The target is a ferredoxin from Bacillales.

Target sequence: MAIYTWVDKETCIACGACGSAAPDIFDYDGDGLAEVFYGGDGNRGVTAIEDDELMNDFQDAQDGCPTDSIKAADKPFSLS

Starting minibinder sequence: SEARRKALIRELRTVRMRIIKVARETGSDEDPELIKLVDEFNDIADDLYAVMPAKKVRMLKNVMRDAIRAAVAG

Predicted structure:
Amino acid sequence: MAIYTWVDKETCIACGACGSAAPDIFDYDGDGLAEVFYGGDGNRGVTAIEDDELMNDFQDAQDGCPTDSIKAADKPFSLS
Amino acid sequence: SEARRKALIRELRTVRMRIIKVARETGSDEDPELIKLVDEFNDIADDLYAVMPAKKVRMLKNVMRDAIRAAVAG
């Protein structure tokens, strides 16, 4: 199963929880807001995450986001 | 409403940044300005109960408390 993900920067509070839970998936921009960098995604939500260990980390990050800013789908996003 | 949720989160993020700055500069969780800012944070978080699950609002409060502890510790 593949998961595509991005961070909604409008609601991210820059708490650092997701990068702690999933350091191989999430990094931070210049304002401290989280973003998906895995596979060179650039926070577009178009890079498949399929690895079981990464999936566990992703689930922890998503569960720990207090504003539900980590979005996920089983198909690539089409963000404008 | 989603617009209200986003507006409250933006305000809350601004206050959080100020809290972290004060906590780092003073090295203390007892500074009067920090206490005032924490009260402001909690007031905004209380308004979020109307537009977010209570579990998530509690998580927000816990995340802020942990961030203050870390900032004071250096």
């Amino acid at each position: 199963m593949a998961i595509y993900t991005w961070v909604d920067k409008e609601t991210c509070i820059a708490c650092g929880a997701c990068g702690s839970a999933a350091p191989d998936i999430f990094d931070y921009d210049g304002d401290g807001l989280a973003e998906v960098f895995y596979g060179g995604d650039g926070n577009r939500g178009v890079t498949a995450i399929e690895d079981d260990e990464l999936m566990n980390d992703f689930q922890d990050a998503q569960d720990g986001c207090p504003t539900d800013s980590i979005k996920a789908a089983d198909k690539p996003f089409s963000l404008s | 409403s989603e617009a209200r949720r986003k507006a409250l989160i933006r305000e809350l993020r601004t206050v959080r940044m100020r809290i972290i700055k004060v906590a780092r500069e003073t090295g203390s969780d007892e500074d009067p300005e920090l206490i005032k800012l924490v009260d402001e944070f909690n007031d905004i978080a209380d308004d979020l109960y109307a537009v977010m699950p209570a579990k998530k609002v509690r998580m927000l409060k816990n995340v802020m408390r942990d961030a203050i502890r870390a900032a004071v510790a250096g």

Every structure, gain and loss described here is a computational estimate, not a measurement.

Is changing the binder's Leu12 to Phe and Arg13 to Glu likely to strengthen binding? No, it probably weakens it greatly, and the starting design remains the current lead. Arg13 hydrogen-bonds to the backbone of target Lys9 and Cys12 and rests against target Ile13 and Leu33, while Leu12 only grazes the target. The mutant has no reliable bound structure. Glutamate cannot donate those hydrogen bonds, a plausible cause, though the bulkier phenylalanine may contribute.

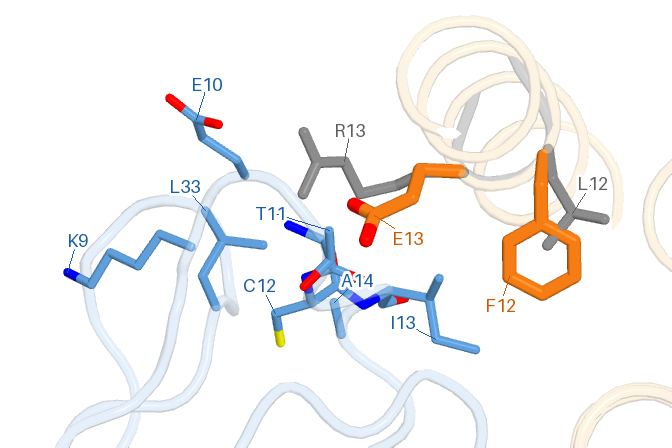
Leu12 to Phe and Arg13 to Glu, overlaid on the earlier pose near target Lys9, Cys12 and Ile13, with old side chains gray, new ones orange and target residues blue. Throughout, dashed lines are the polar contacts of just the one model drawn; the discussion ignores those that don't recur across predictions.

Would you expect binder Arg24 to Glu to destabilise the complex? No, the complex is likely stabilised, and this mutant becomes the current lead. Neither side chain at this helix 1 position keeps contact with the target. Binder Arg5 now lies near the similarly charged target Lys71, which does not explain the gain.

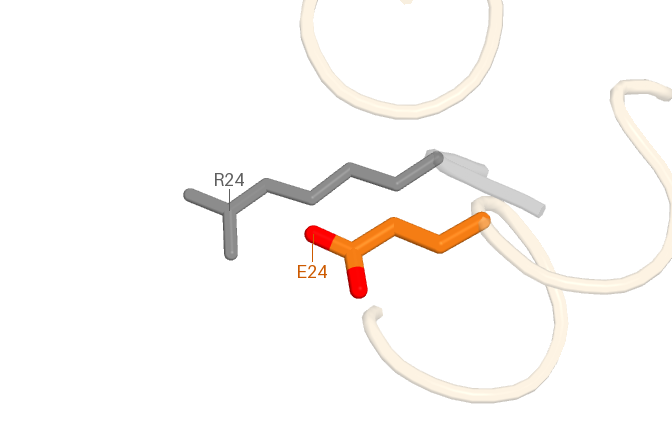
Arg24 to Glu, with no target residue close enough to show.

Can binder Arg16 to Thr with Lys56 to His be regarded as beneficial? No, the pair is predicted to be highly detrimental. Arg16, on helix 1, hydrogen-bonds to the backbone of target Ile13. Lys56, on helix 3, bonds to the backbone of target Asp63 and Cys65 and forms a salt bridge with target Asp68. Both replacements merely brush the target, perhaps lacking the reach and charge to do more. New contacts from binder Leu12, Arg13 and Met17 apparently cannot compensate.

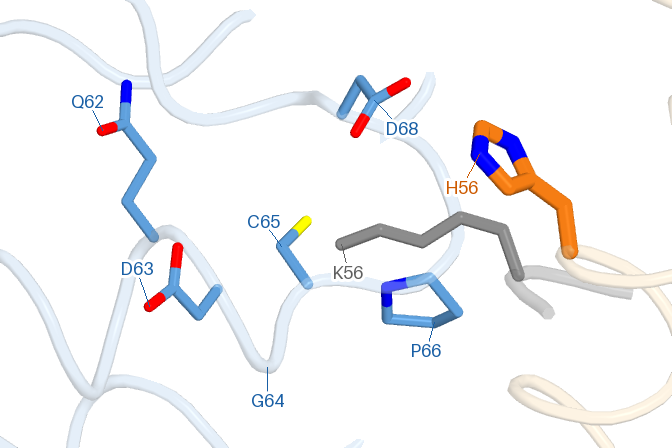
Lys56 to His beside target Asp63, Cys65, Pro66 and Asp68.

What is the binding outcome of changing binder Lys21 to Ala and Asn62 to Asp? A predicted improvement, so both mutations join the current lead. These positions, on helices 1 and 3 respectively, make no lasting target contact before or after. Binder Lys6 gains a salt bridge to target Asp8, which may help, but neither mutation can be credited alone.

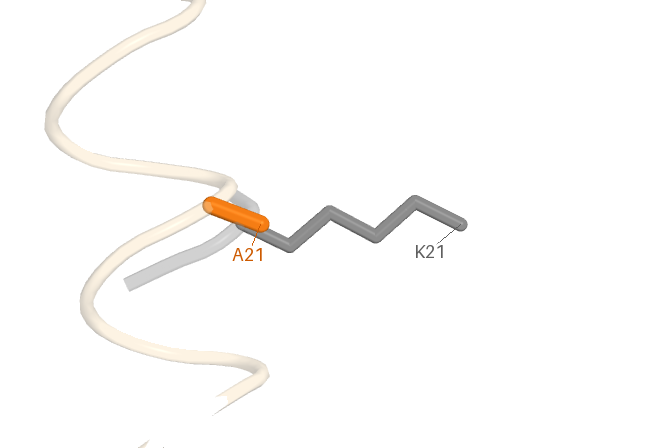
Lys21 to Ala, with no target residue within drawing range.

Would dropping binder Lys61 to Tyr with Met64 to Arg from the panel mean missing a better binder? Yes, this mutant is predicted to bind better and becomes the current lead. Neither helix 3 position engages the target steadily in either form, and binder Leu60 loses its contact with target Thr67. The contacts leave this gain unexplained.

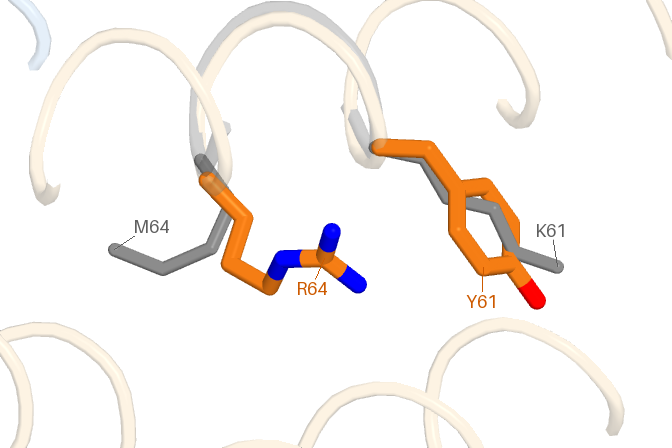
Lys61 to Tyr and Met64 to Arg, with no target residue near enough to draw.

With Arg16 to Val and Met52 to Tyr, does the binder hold the target less or more avidly than the current lead? Less avidly, by prediction. Valine lies against target Ile13 and Cys15 but cannot reproduce arginine's hydrogen bonds to the backbone of target Ile13 and Ala14. Tyr52, in a binder loop, bonds to the backbone of target Pro66, which methionine only skimmed. Binder Arg5 and Lys6 also lose polar contacts, so the combined losses seem to outweigh the new bond and some added packing.

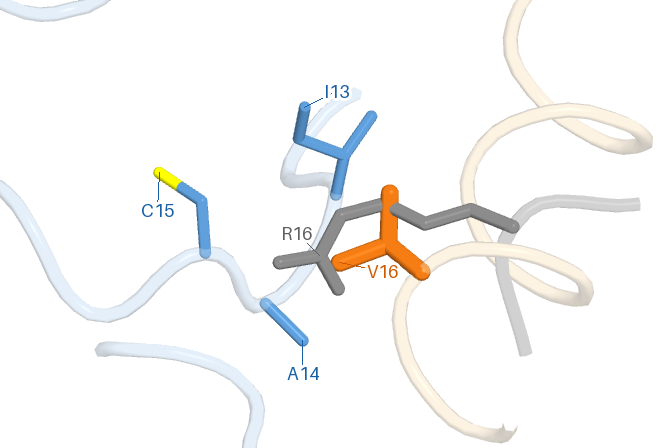
Arg16 to Val beside target Ile13, Ala14 and Cys15.

Is binder Glu24 to Gln likely to strengthen binding? No, it probably weakens it sharply. Glu24 has no stable target contact, yet the mutant cannot be placed on the target with confidence. Glutamine removes a negative charge, but the starting design docked with a positive arginine here, so neither charge alone nor the contacts explain so large a drop.

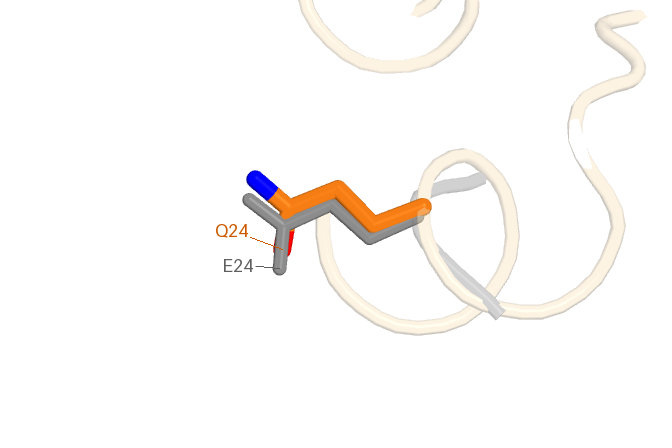
Glu24 to Gln, overlaid on the earlier pose, with no target residue close enough to show.

Would you expect binder Lys56 to Glu with Val63 to Leu to destabilise the complex? Yes, it is likely much less stable. Glu56 still touches target Pro66, but the backbone hydrogen bonds vanish, and the salt bridge to target Asp68 gives way to two neighbouring negative charges. Leu63 meets target Cys15 and Pro66 more fully than valine did, making the charge reversal the likelier cause.

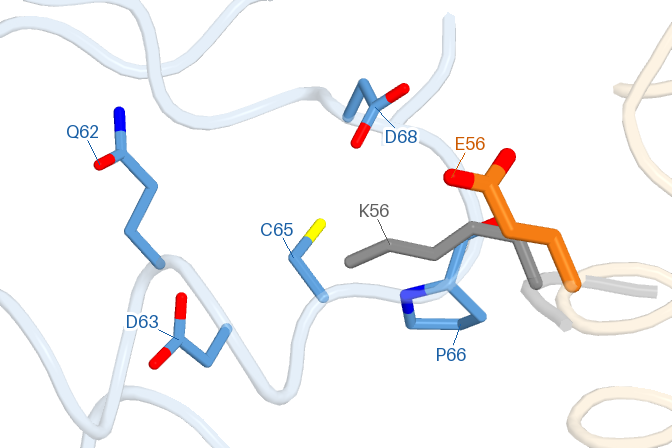
Lys56 to Glu near target Asp63, Cys65, Pro66 and Asp68.

Can binder Arg16 to Tyr with Gly27 to Asp be regarded as beneficial for engaging the target? No, the computed effect is detrimental. Tyrosine keeps the contact with target Cys15 but loses the backbone bonds to target Ile13 and Ala14. This suggests that packing cannot replace arginine's hydrogen bonds, although Asp27, in a loop with no steady target contact, could act indirectly.

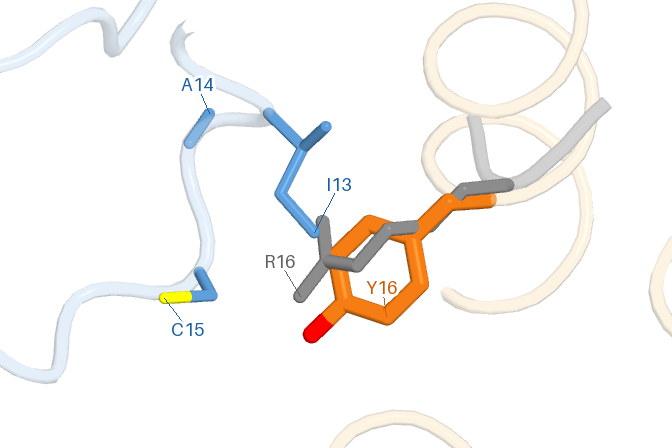
Arg16 to Tyr beside target Ile13, Ala14 and Cys15.

What is the binding outcome of binder Ile9 to Gln with Leu60 to Ser? A large predicted reduction. Ile9, on helix 1, sits against target Thr11 and Thr67, while Leu60, on helix 3, leans on target Pro66. No dependable complex emerges for the mutant. Both mutations make a hydrophobic contact residue polar, so lost packing at either could be responsible.

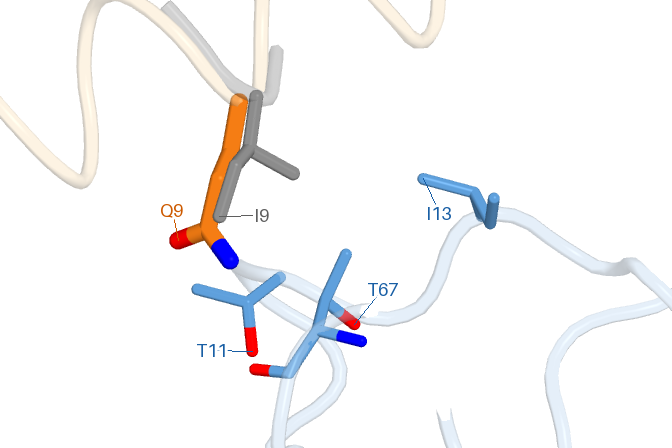
Ile9 to Gln, overlaid on the earlier pose near target Thr11, Ile13 and Thr67.

Would leaving binder Arg13 to Thr off the panel mean missing a better binder? No, predicted binding declines steeply. Threonine preserves the contact with target Ile13 but loses the hydrogen bonds to the backbone of target Lys9 and Cys12. This single mutation isolates the value of Arg13, which probably lies in carrying hydrogen-bond donors far enough to reach that loop.

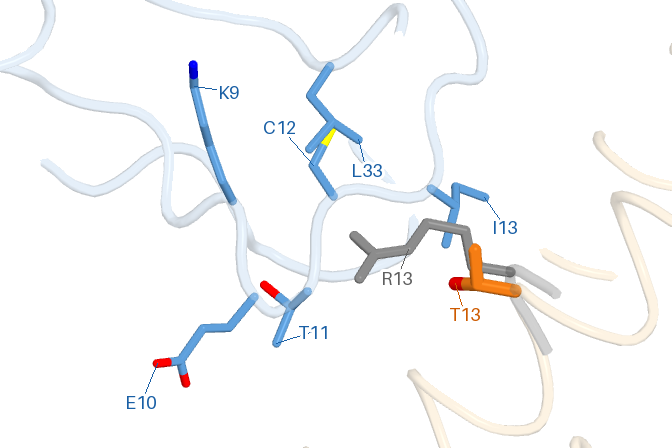
Arg13 to Thr near target Lys9, Cys12, Ile13 and Leu33.

Does the Leu60 to His mutant bind the target less or more avidly than the current lead? Far less avidly, the prediction says, and its position on the target is uncertain. Leucine offers a nonpolar surface to the ring of target Pro66. The flatter, more polar histidine presumably fits that spot poorly.

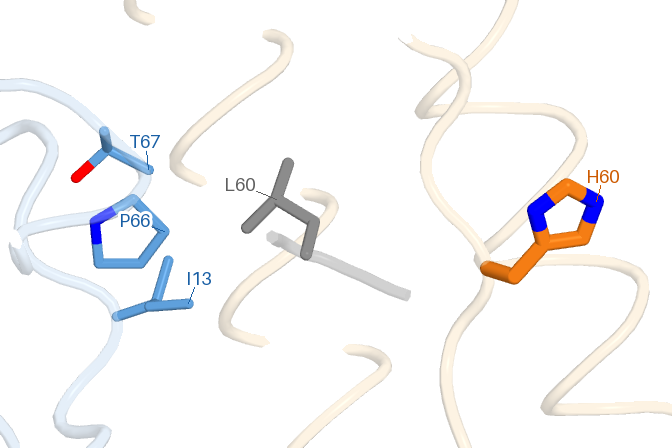
Leu60 to His, overlaid on the earlier pose near target Ile13, Pro66 and Thr67.

Is binder Lys56 to Gln with Leu60 to Met likely to strengthen binding? No, it probably weakens it severely, leaving no trustworthy bound structure. Both original residues touch target Pro66, and neutral glutamine cannot replace lysine's salt bridge to target Asp68. Methionine remains hydrophobic but differs in shape, so it may share responsibility.

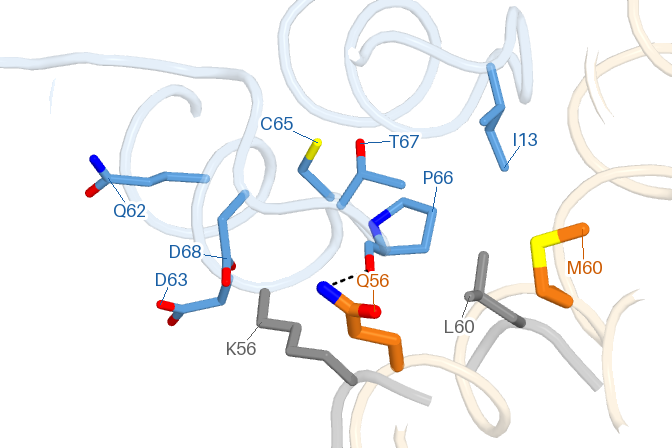
Lys56 to Gln and Leu60 to Met near target Ile13, Asp63, Pro66 and Asp68.

Would you expect binder Arg13 to Glu with Lys56 to Gln to destabilise the complex? Yes, it is likely destabilised by a wide margin, and no clear docking arrangement emerges. Arg13 bonds to the target backbone at Lys9 and Cys12, and Lys56 at Asp63 and Cys65. Removing both positive donors plausibly loosens helices 1 and 3 from the target together.

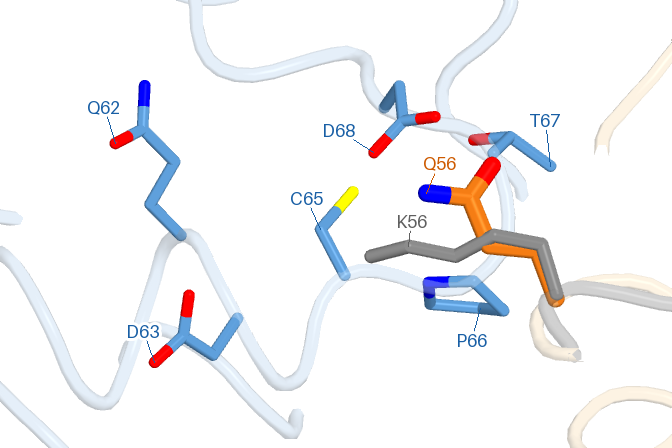
Lys56 to Gln, overlaid on the earlier pose near target Asp63, Cys65 and Asp68.

Can binder Lys6 to Asn be regarded as beneficial? No, it is modelled as strongly detrimental. This helix 1 position still touches target Thr11, but the shorter, neutral asparagine loses the salt bridge to target Glu10. Binder Val63 gains contact with target Cys15 without making up the difference, suggesting that the charge pair matters considerably.

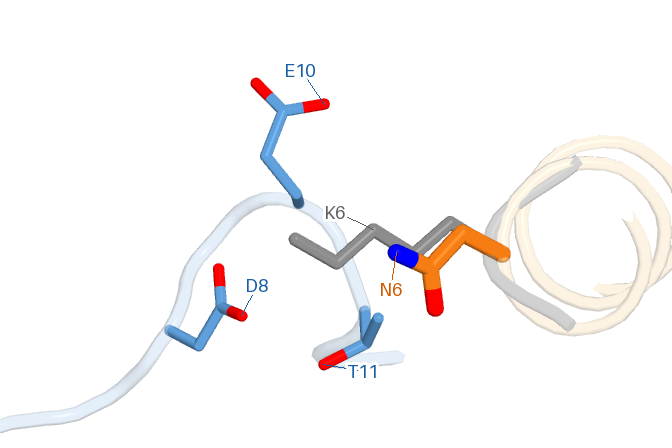
Lys6 to Asn beside target Asp8, Glu10 and Thr11.

What is the binding outcome of binder Arg16 to Ile with Lys56 to Tyr? A major computed reduction, with no convincing placement on the target. Both original side chains hydrogen-bond to the target backbone, and Lys56 also pairs with target Asp68. Isoleucine has no side-chain donor and tyrosine no positive charge, so either or both may account for the loss.

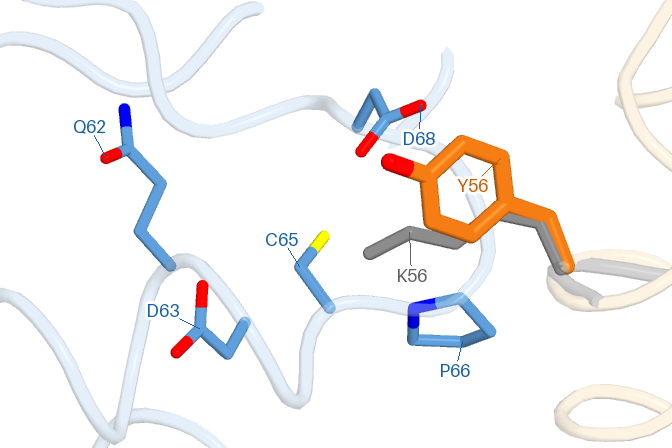
Lys56 to Tyr, overlaid on the earlier pose near target Asp63, Pro66 and Asp68.

The best design overall carries Lys21 to Ala, Arg24 to Glu, Lys61 to Tyr, Asn62 to Asp and Met64 to Arg. It is predicted to bind far better than the starting design, with a confidently modelled interface.

Final sequence: SEARRKALIRELRTVRMRIIAVAEETGSDEDPELIKLVDEFNDIADDLYAVMPAKKVRMLYDVRRDAIRAAVAG

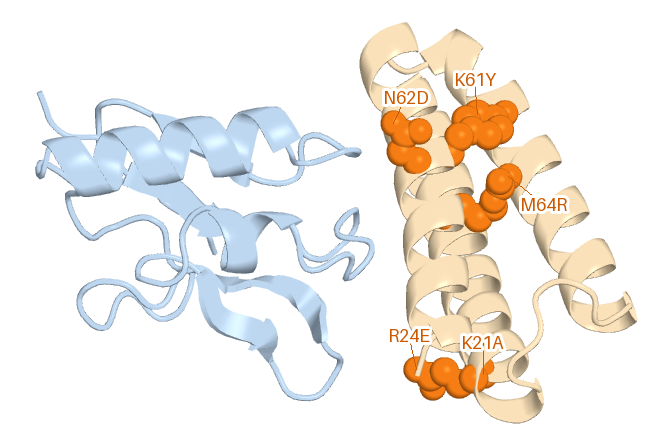
The final complex, with the target pale blue, the binder pale orange and the side chains that differ from the start as orange spheres.

The predictions favor long, positive side chains that reach the backbone and acidic residues in and around two target loops. Binder Arg13 bonds to target Lys9 and Cys12, and binder Arg16 to target Ile13 and Ala14. Binder Lys6 pairs with target Glu10, while binder Lys56 combines backbone bonds with a salt bridge to target Asp68. Hydrophobic side chains complete the site, with binder Ile9 against target Thr11 and Thr67 and binder Leu60 against target Pro66. Single mutations support Lys6, Arg13 and Leu60, whereas the evidence for Ile9, Arg16 and Lys56 comes from paired changes. Binder Arg5 and Met59 also contact the target but are untested.

The predictions disfavor shortening, neutralising or reversing the positive contact residues, and making the hydrophobic ones polar. All the computed gains come from positions without steady target contact, so these are worth exploring with the interface kept intact, although Glu24 to Gln shows that they too can be sensitive.